The starting design is a 64-residue minibinder that lays its strands across a largely helical face of its target, a zinc finger CGNR domain-containing protein from Microbacteriaceae.

Target: MTFTLLGEPAAIDLLNTLKTAHTPAVDQLDAPGALAEFWRFQSERDPSITALNAEDTRSLRTLVGALIQAIDEGSAPETPVLTAANTILHAAPVQSYLSVRDGHLHVEYTTTARTAEEATRAKLILSALELSDAAAAGRLRHCPAEDCSQMFIATNAKRRWCTAAGCGNRARVSRHAARARVSTRPTR

Starting binder: MNKLVFEKKYKLKDGREQTVSLRLLADNVYYVDVKVGKERVEGIYQAEEGETDLEDIAPKFKLN

Here is the predicted structure of the unmutated complex.
């Protein structure tokens, strides 16, 4: 694996491929094989997802990131973000119908997208929109580690870090080093 | 979707080269990609009425 995939909802995993806590930002998709690995991971979780090329992935990430930011802040996205998102959704309309399985009524959803790529883009937009409940509940979180921009959904109230072994450990080491420097400071 | 419709290079005050690329996402809505060396800034921009020349949009995204 050429970069860290947390296995969050697809929109969050996509957003996390860009490390924005760095100056300049680090685009993990630039690493050899990273783009293909990202989409393979998503396709394994949802076989209706297909790989997008690099430029389609980056533009979709930018759009999804703007939607997630608005959801996280509880604000409206800017008009061009809405227009682009709605254009994607329009190209992959979802139909609903009722079915009966084992004597119980179910609502089924199907997409009528012309291509797997159109369906994939729409799924990423919808993955972002499905974060609204988690955001309202305070479960959509940013990793507090210095130099980390990872987002995640906290299904456990105790989860503070995107990864305990990575970012959690770095924060503990940094606090220890700071305490050690204070302890060795000359008196007077 | 996402077709490259404009790309232009600019020389910055410090001598570095900036490349601005626009890709069409929707009517009058563009994905904007600004690169300088290893740095990249990305955004989504809606062209205003009267912005008929994409060259007029690109300077809005220059670094510096």
């Amino acid at each position: 694996m050429t970069f860290t995939l947390l296995g969050e909802p697809a929109a969050i995993d996509l957003l996390n491929t860009l490390k924005t806590a760095h100056t300049p930002a680090v685009d993990q998709l630039d690493a050899p094989g990273a783009l293909a690995e990202f989409w393979r991971f998503q396709s394994e979780r949802d076989p209706s997802i297909t790989a997008l090329n690099a430029e389609d992935t980056r533009s979709l990430r930018t759009l999804v990131g703007a939607l997630i930011q608005a959801i996280d802040e509880g604000s409206a996205p800017e008009t061009p973000v809405l227009t682009a998102a709605n254009t994607i959704l329009h190209a992959a309309p979802v139909q609903s119908y009722l079915s009966v399985r084992d004597g119980h009524l179910h609502v089924e959803y199907t997409t009528t997208a012309r291509t797997a790529e159109e369906a994939t883009r729409a799924k990423l937009i919808l993955s972002a929109l499905e974060l609204s409940d988690a955001a309202a509940a305070g479960r959509l979180r940013h990793c507090p580690a210095e130099d980390c921009s990872q987002m995640f959904i906290a299904t456990n109230a105790k989860r503070r870090w995107c990864t305990a072994a990575g970012c959690g450990n770095r924060a503990r080491v940094s606090r220890h080093a700071a305490r050690a420097r204070v302890s060795t400071r000359p008196t007077r | 979707m996402n077709k490259l419709v404009f790309e232009k290079k600019y020389k910055l005050k410090d001598g570095r080269e900036q490349t601005v690329s626009l890709r069409l996402l929707a009517d009058n809505v563009y994905y904007v990609d600004v690169k300088v060396g290893k740095e990249r800034v990305e955004g989504i921009y809606q062209a205003e009425e009267g912005e008929t020349d994409l060259e007029d949009i690109a300077p809005k995204f220059k670094l510096n």

The binder's Leu25, Ala26, Val29 and Ile44 cover a patch formed by the target's Thr62, Leu63, Pro80, Thr83, Ala84 and Thr87. Nearby, binder residues Arg23, Arg40 and Glu42 form salt bridges with the target's Glu55, Asp27 and Arg61, respectively.

All structures and effects on binding here are computed, not measured. Each design mutates the template, meaning the best binder so far.

## L25N

Does L25N strengthen or weaken the complex? It is predicted to weaken it greatly. Leu25, on the binder's second strand, rests against the target's Ala84; with Asn, no reliable binding arrangement emerges. A polar amide probably suits this nonpolar spot poorly.

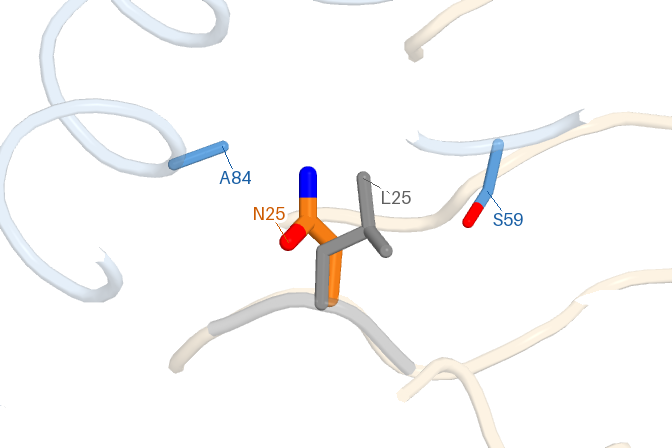
L25N overlaid on the template's pose near Ser59 and Ala84, with the old side chain gray, the new one orange and target residues blue. These views use one predicted model apiece and draw its polar contacts as dashes; the description keeps to bonds found in a majority of the models.

## K9T/R23H/L25M

Weaker or stronger: the binder with K9T/R23H/L25M? Neither, by prediction, so the template stays. His23 still touches the target's Glu55 but loses the salt bridge, while Met25 keeps Ala84 and adds Leu63. Position 9 has no lasting contact either way. A loss and a gain may cancel.

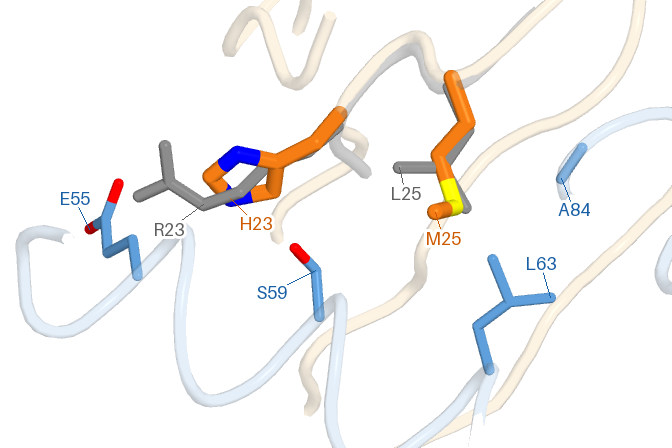
L25M and R23H with target residues Glu55, Ser59, Leu63 and Ala84.

## N2T/A26G/V29A

How does N2T/A26G/V29A affect complex formation? It is predicted to be strongly disfavoured, and the binder's placement becomes uncertain. In the template, Asn2 hydrogen-bonds to the target's Glu55, Asp56 and Ser59, Ala26 meets Thr87, and Val29 meets Pro80 and Thr83. Any of these changes could be responsible.

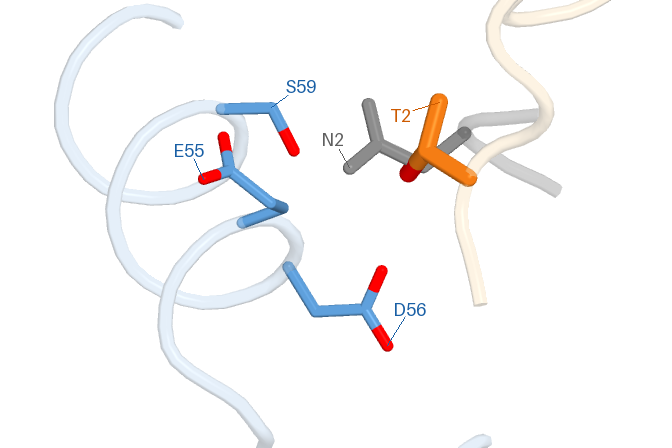
N2T overlaid on the template's pose near target residues Glu55, Asp56 and Ser59.

## Y31A

Does Y31A undermine what the template does well? Yes, predicted binding falls sharply, with no dependable arrangement. Tyr31, on the third strand, spans the target's Arg58, Ser59 and Thr62, and this template apparently needs that coverage.

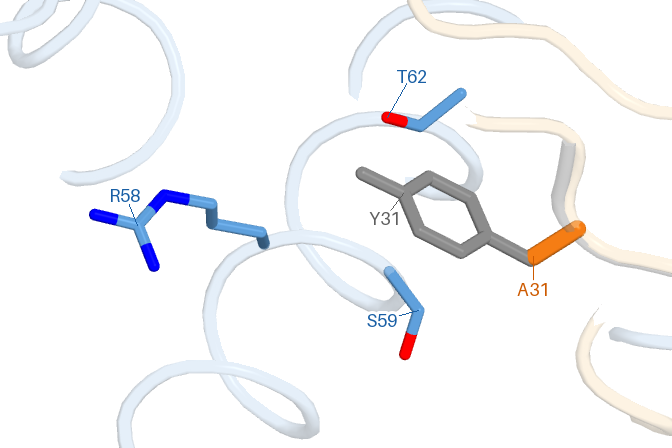
Y31A overlaid on the template's pose near target residues Arg58, Ser59 and Thr62.

## V29P/Y31Q/I44V

Does V29P/Y31Q/I44V hurt or help binding? It is expected to hurt badly, leaving the complex ill defined. Proline can disrupt a strand, glutamine removes the ring at 31, and valine shortens Ile44, which reaches the target's Thr62, Leu63 and Pro80. Their effects cannot be separated.

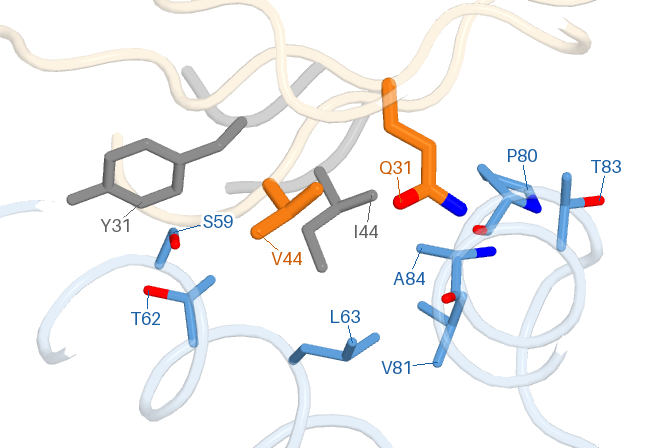
I44V and Y31Q overlaid on the template's pose near target residues Ser59, Thr62, Leu63 and Pro80.

## R23V

Does R23V strengthen or weaken the complex? It strengthens the modelled complex and becomes the template. Position 23 trades its salt bridge with the target's Glu55 for contact with Ser59. The binder's Asn2 gives up hydrogen bonds to Glu55 and Asp56 and meets Arg121. A compact, strand-favouring side chain may be worth more here than the charge pair.

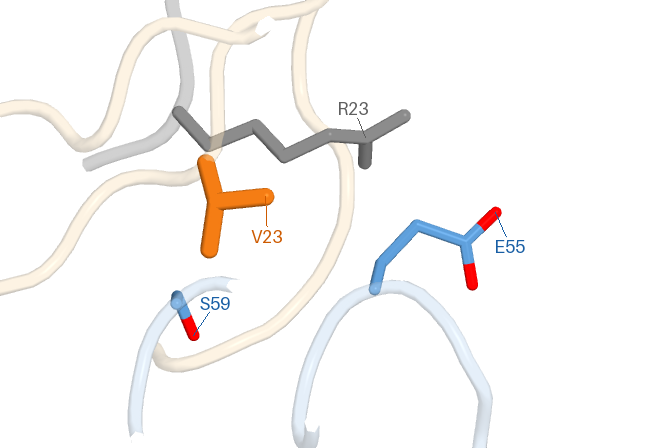
R23V with target residues Glu55 and Ser59.

## E42G

Weaker or stronger: the binder with E42G? Much weaker, by prediction, and without a settled placement. Glu42, on the fourth strand, lies near the target's like-charged Asp27 but pairs with Arg61. This template may depend on that bridge, or tolerate glycine's flexibility poorly.

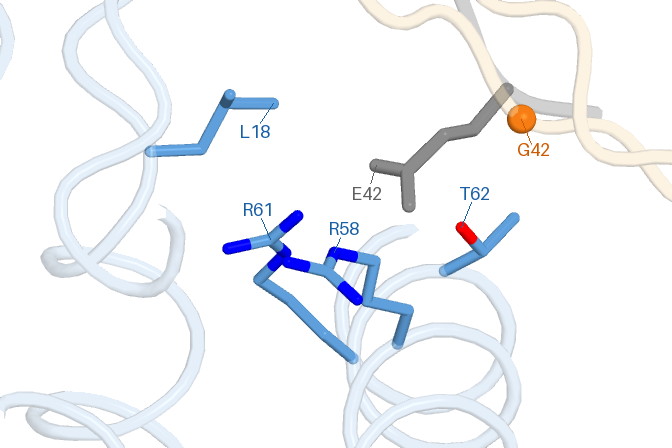
E42G with target residues Leu18, Arg58, Arg61 and Thr62.

## E7K/L25M/E39Y

What does E7K/L25M/E39Y do to complex formation? It is predicted to be favoured, and all three mutations are carried forward. Met25 extends from the target's Ala84 to Ser59 and Leu63, Tyr39 adds Val26 to the existing Pro24 contact, and Lys7 grazes Glu55. Broader nonpolar contact plausibly helps, though no single mutation can be credited.

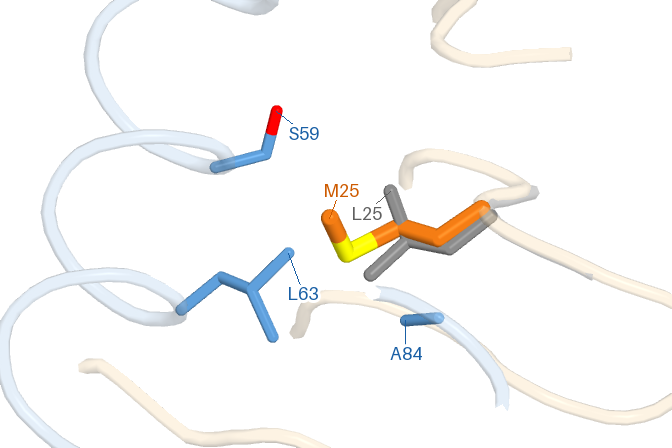
L25M with target residues Ser59, Leu63 and Ala84.

## V23T/A26F/K35W

Does V23T/A26F/K35W undermine the template? Yes, severely, in the prediction. Phe26 adds the target's Ala84 to Thr83 and Thr87, but the binder shifts. Thr23 loses Glu55 and Ser59, Met25 loses Leu63, and Trp35 drops a faint contact with Asp30. The bulky ring may displace the binder, but it is not tested alone.

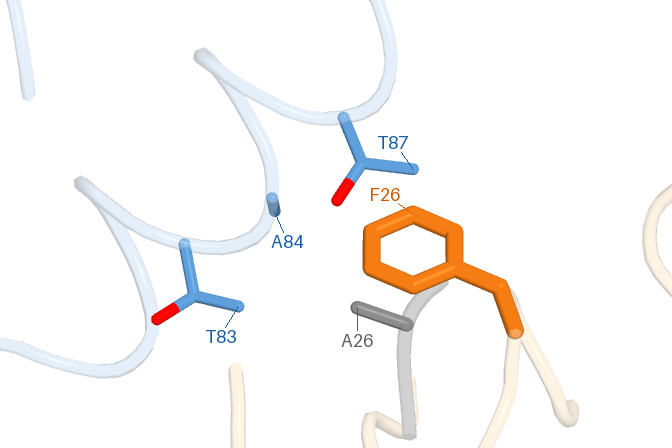
A26F with target residues Thr83, Ala84 and Thr87.

## E42R

Does E42R hurt or help binding? It is predicted to hurt greatly, with no trustworthy arrangement. Glu42 pairs with the target's Arg61 and hydrogen-bonds to Thr62. Arginine would bring positive charge near Arg58 and Arg61, probably causing repulsion.

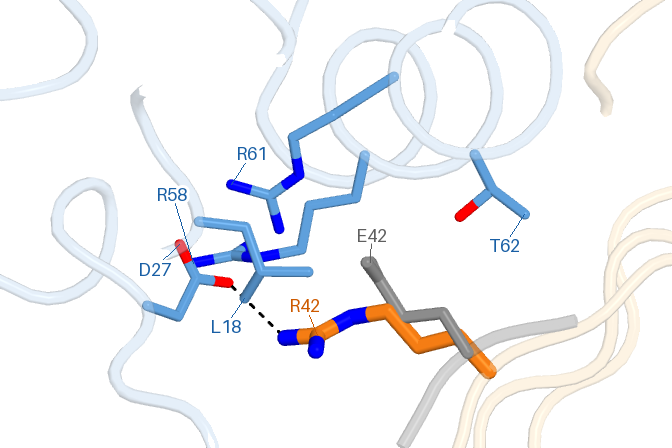
E42R with target residues Leu18, Asp27, Arg58, Arg61 and Thr62.

## Y31A in the current template

Does Y31A now strengthen or weaken the complex? It is predicted to strengthen it, and is kept. Ala31 retains only the target's Ser59, giving up Arg58 and Thr62, while Met25 loses Ala84. These losses do not explain the gain. The mutations adopted since the earlier attempt seem to have made the ring dispensable.

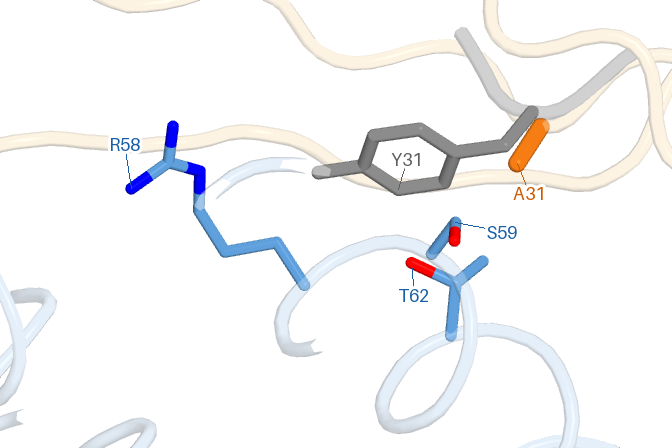
Y31A with target residues Arg58, Ser59 and Thr62.

## V29D

Weaker or stronger: the binder with V29D? Far weaker, as computed, with no convincing placement. Val29 sits against the target's Pro80 and Thr83, where a carboxylate would probably shed water without gaining a charged partner.

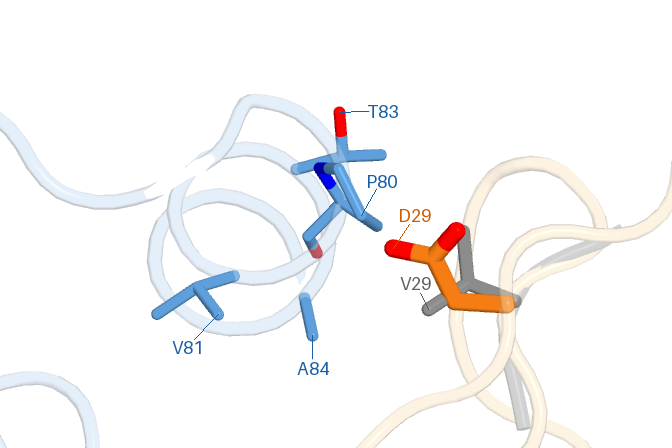
V29D overlaid on the template's pose near target residues Pro80, Val81, Thr83 and Ala84.

## G43T

How does G43T affect complex formation? It is predicted to be disfavoured. Glycine and threonine at this fourth-strand position both just brush the target's Thr62, so the contacts offer no explanation.

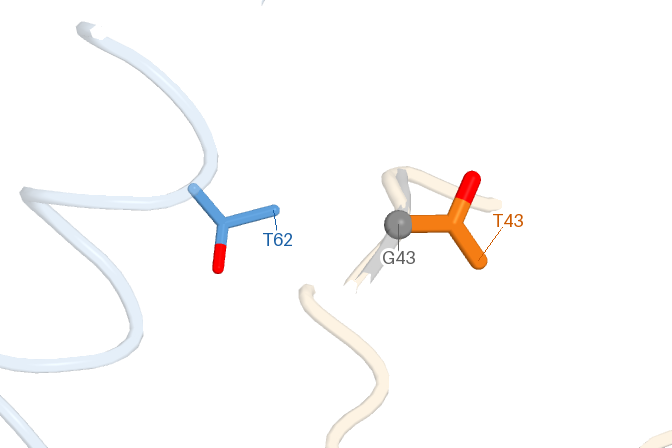
G43T with target residue Thr62.

## L4F

Does L4F undermine what the template does well? Yes, predicted binding drops. Leu4, on the first strand, leans on the target's Glu55, whereas Phe4 finds no stable partner. The binder's Val5 takes up Glu55, Asn2 loses Arg121, and Lys3 approaches that like-charged arginine. The ring seems to unsettle this edge.

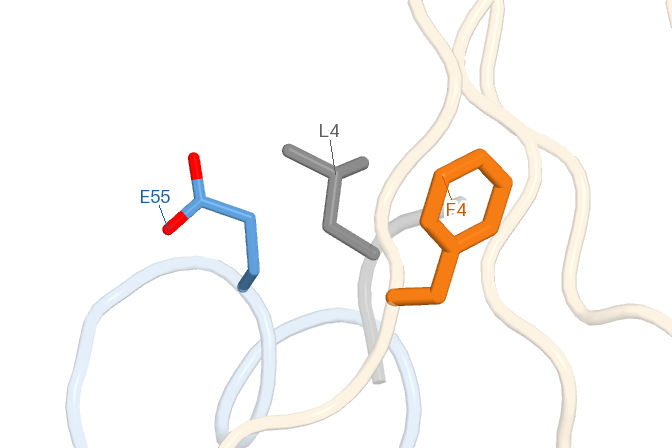
L4F with target residue Glu55.

## V23Q/R40Y/G43T

Does V23Q/R40Y/G43T hurt or help binding? It is expected to hurt badly, leaving the binder's position unresolved. In the template, Val23 touches the target's Ser59, and Arg40 forms salt bridges with Asp27 and Asp30 that tyrosine cannot make. Losing them is a plausible cause, but G43T is already unfavourable alone and Gln23 may contribute.

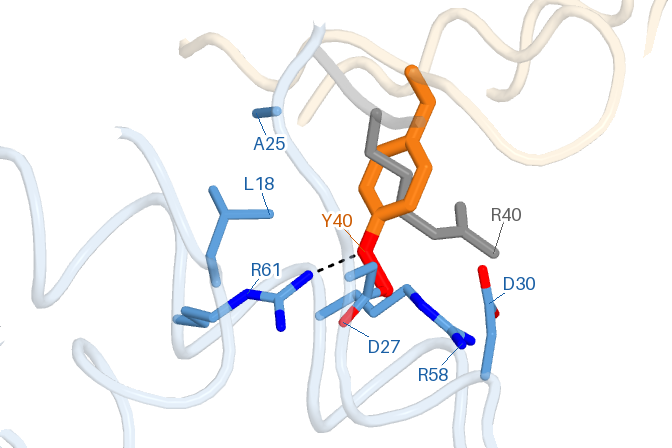
R40Y with target residues including Ala25, Asp27, Asp30, Arg58 and Arg61.

## N28R

Does N28R strengthen or weaken the complex? It is predicted to do neither, and the template stays. Neither side chain at this binder loop position holds a contact with the target.

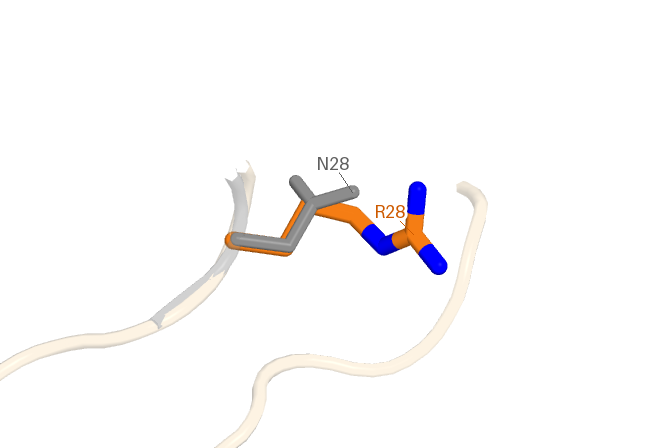
N28R, with no target residue close enough to be drawn.

## E42G in the current template

Weaker or stronger: the binder with E42G this time? Stronger, by prediction, and the mutation is kept. Gly42 only skims the target's Thr62, losing the hydrogen bond there and the bridge to Arg61, while Ala26 loses Thr83. Removing the charge near the target's Asp27 may help, but that repulsion also existed in the earlier attempt, so the intervening mutations probably matter.

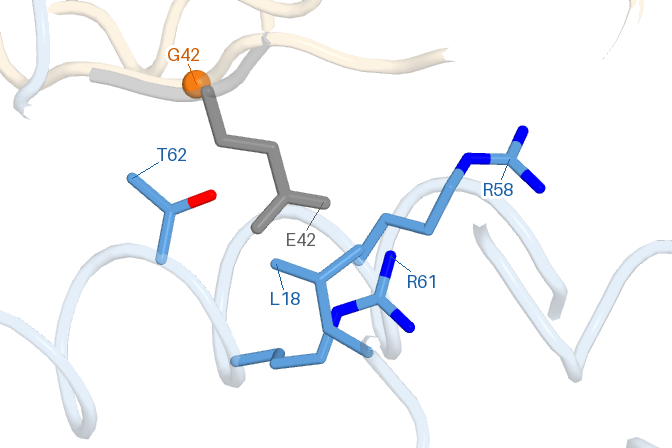
E42G with target residues Leu18, Arg58, Arg61 and Thr62.

## What the target wants

The best design carries E7K/R23V/L25M/Y31A/E39Y/E42G. It is predicted to bind far better than the start, with a confidently modelled interface.

Final binder: MNKLVFKKKYKLKDGREQTVSLVLMADNVYAVDVKVGKYRVGGIYQAEEGETDLEDIAPKFKLN

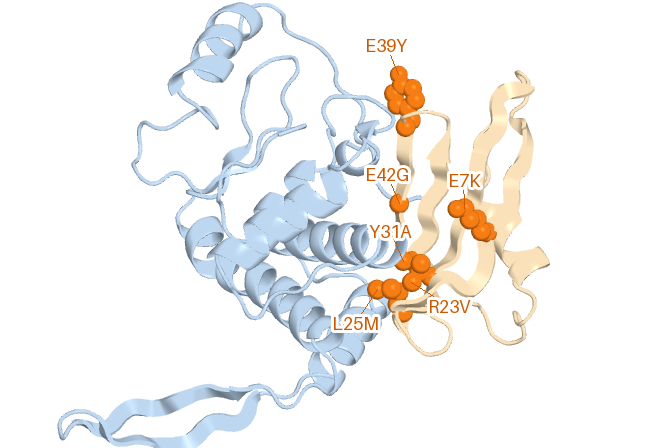
The final complex, with the target pale blue, the binder pale orange and side chains that differ from the start as orange spheres.

The predictions favour nonpolar side chains of modest size along the target's helices: Val23 and Met25 at Ser59, Met25 and Ile44 at Leu63, Val29 and Ile44 at Pro80, and Ala26 at Thr87. At one edge, the binder's Leu4 meets Glu55. At the other, its Tyr39 covers Pro24 and Val26, and its Arg40 pairs with Asp27 and Asp30, although neither residue's contribution is isolated.

They argue against asparagine at binder position 25, aspartate at 29, arginine at 42, phenylalanine at 4 and threonine at 43. Small residues at 31 and 42 are favoured only in the later templates, so those trims should be copied together with the mutations that precede them.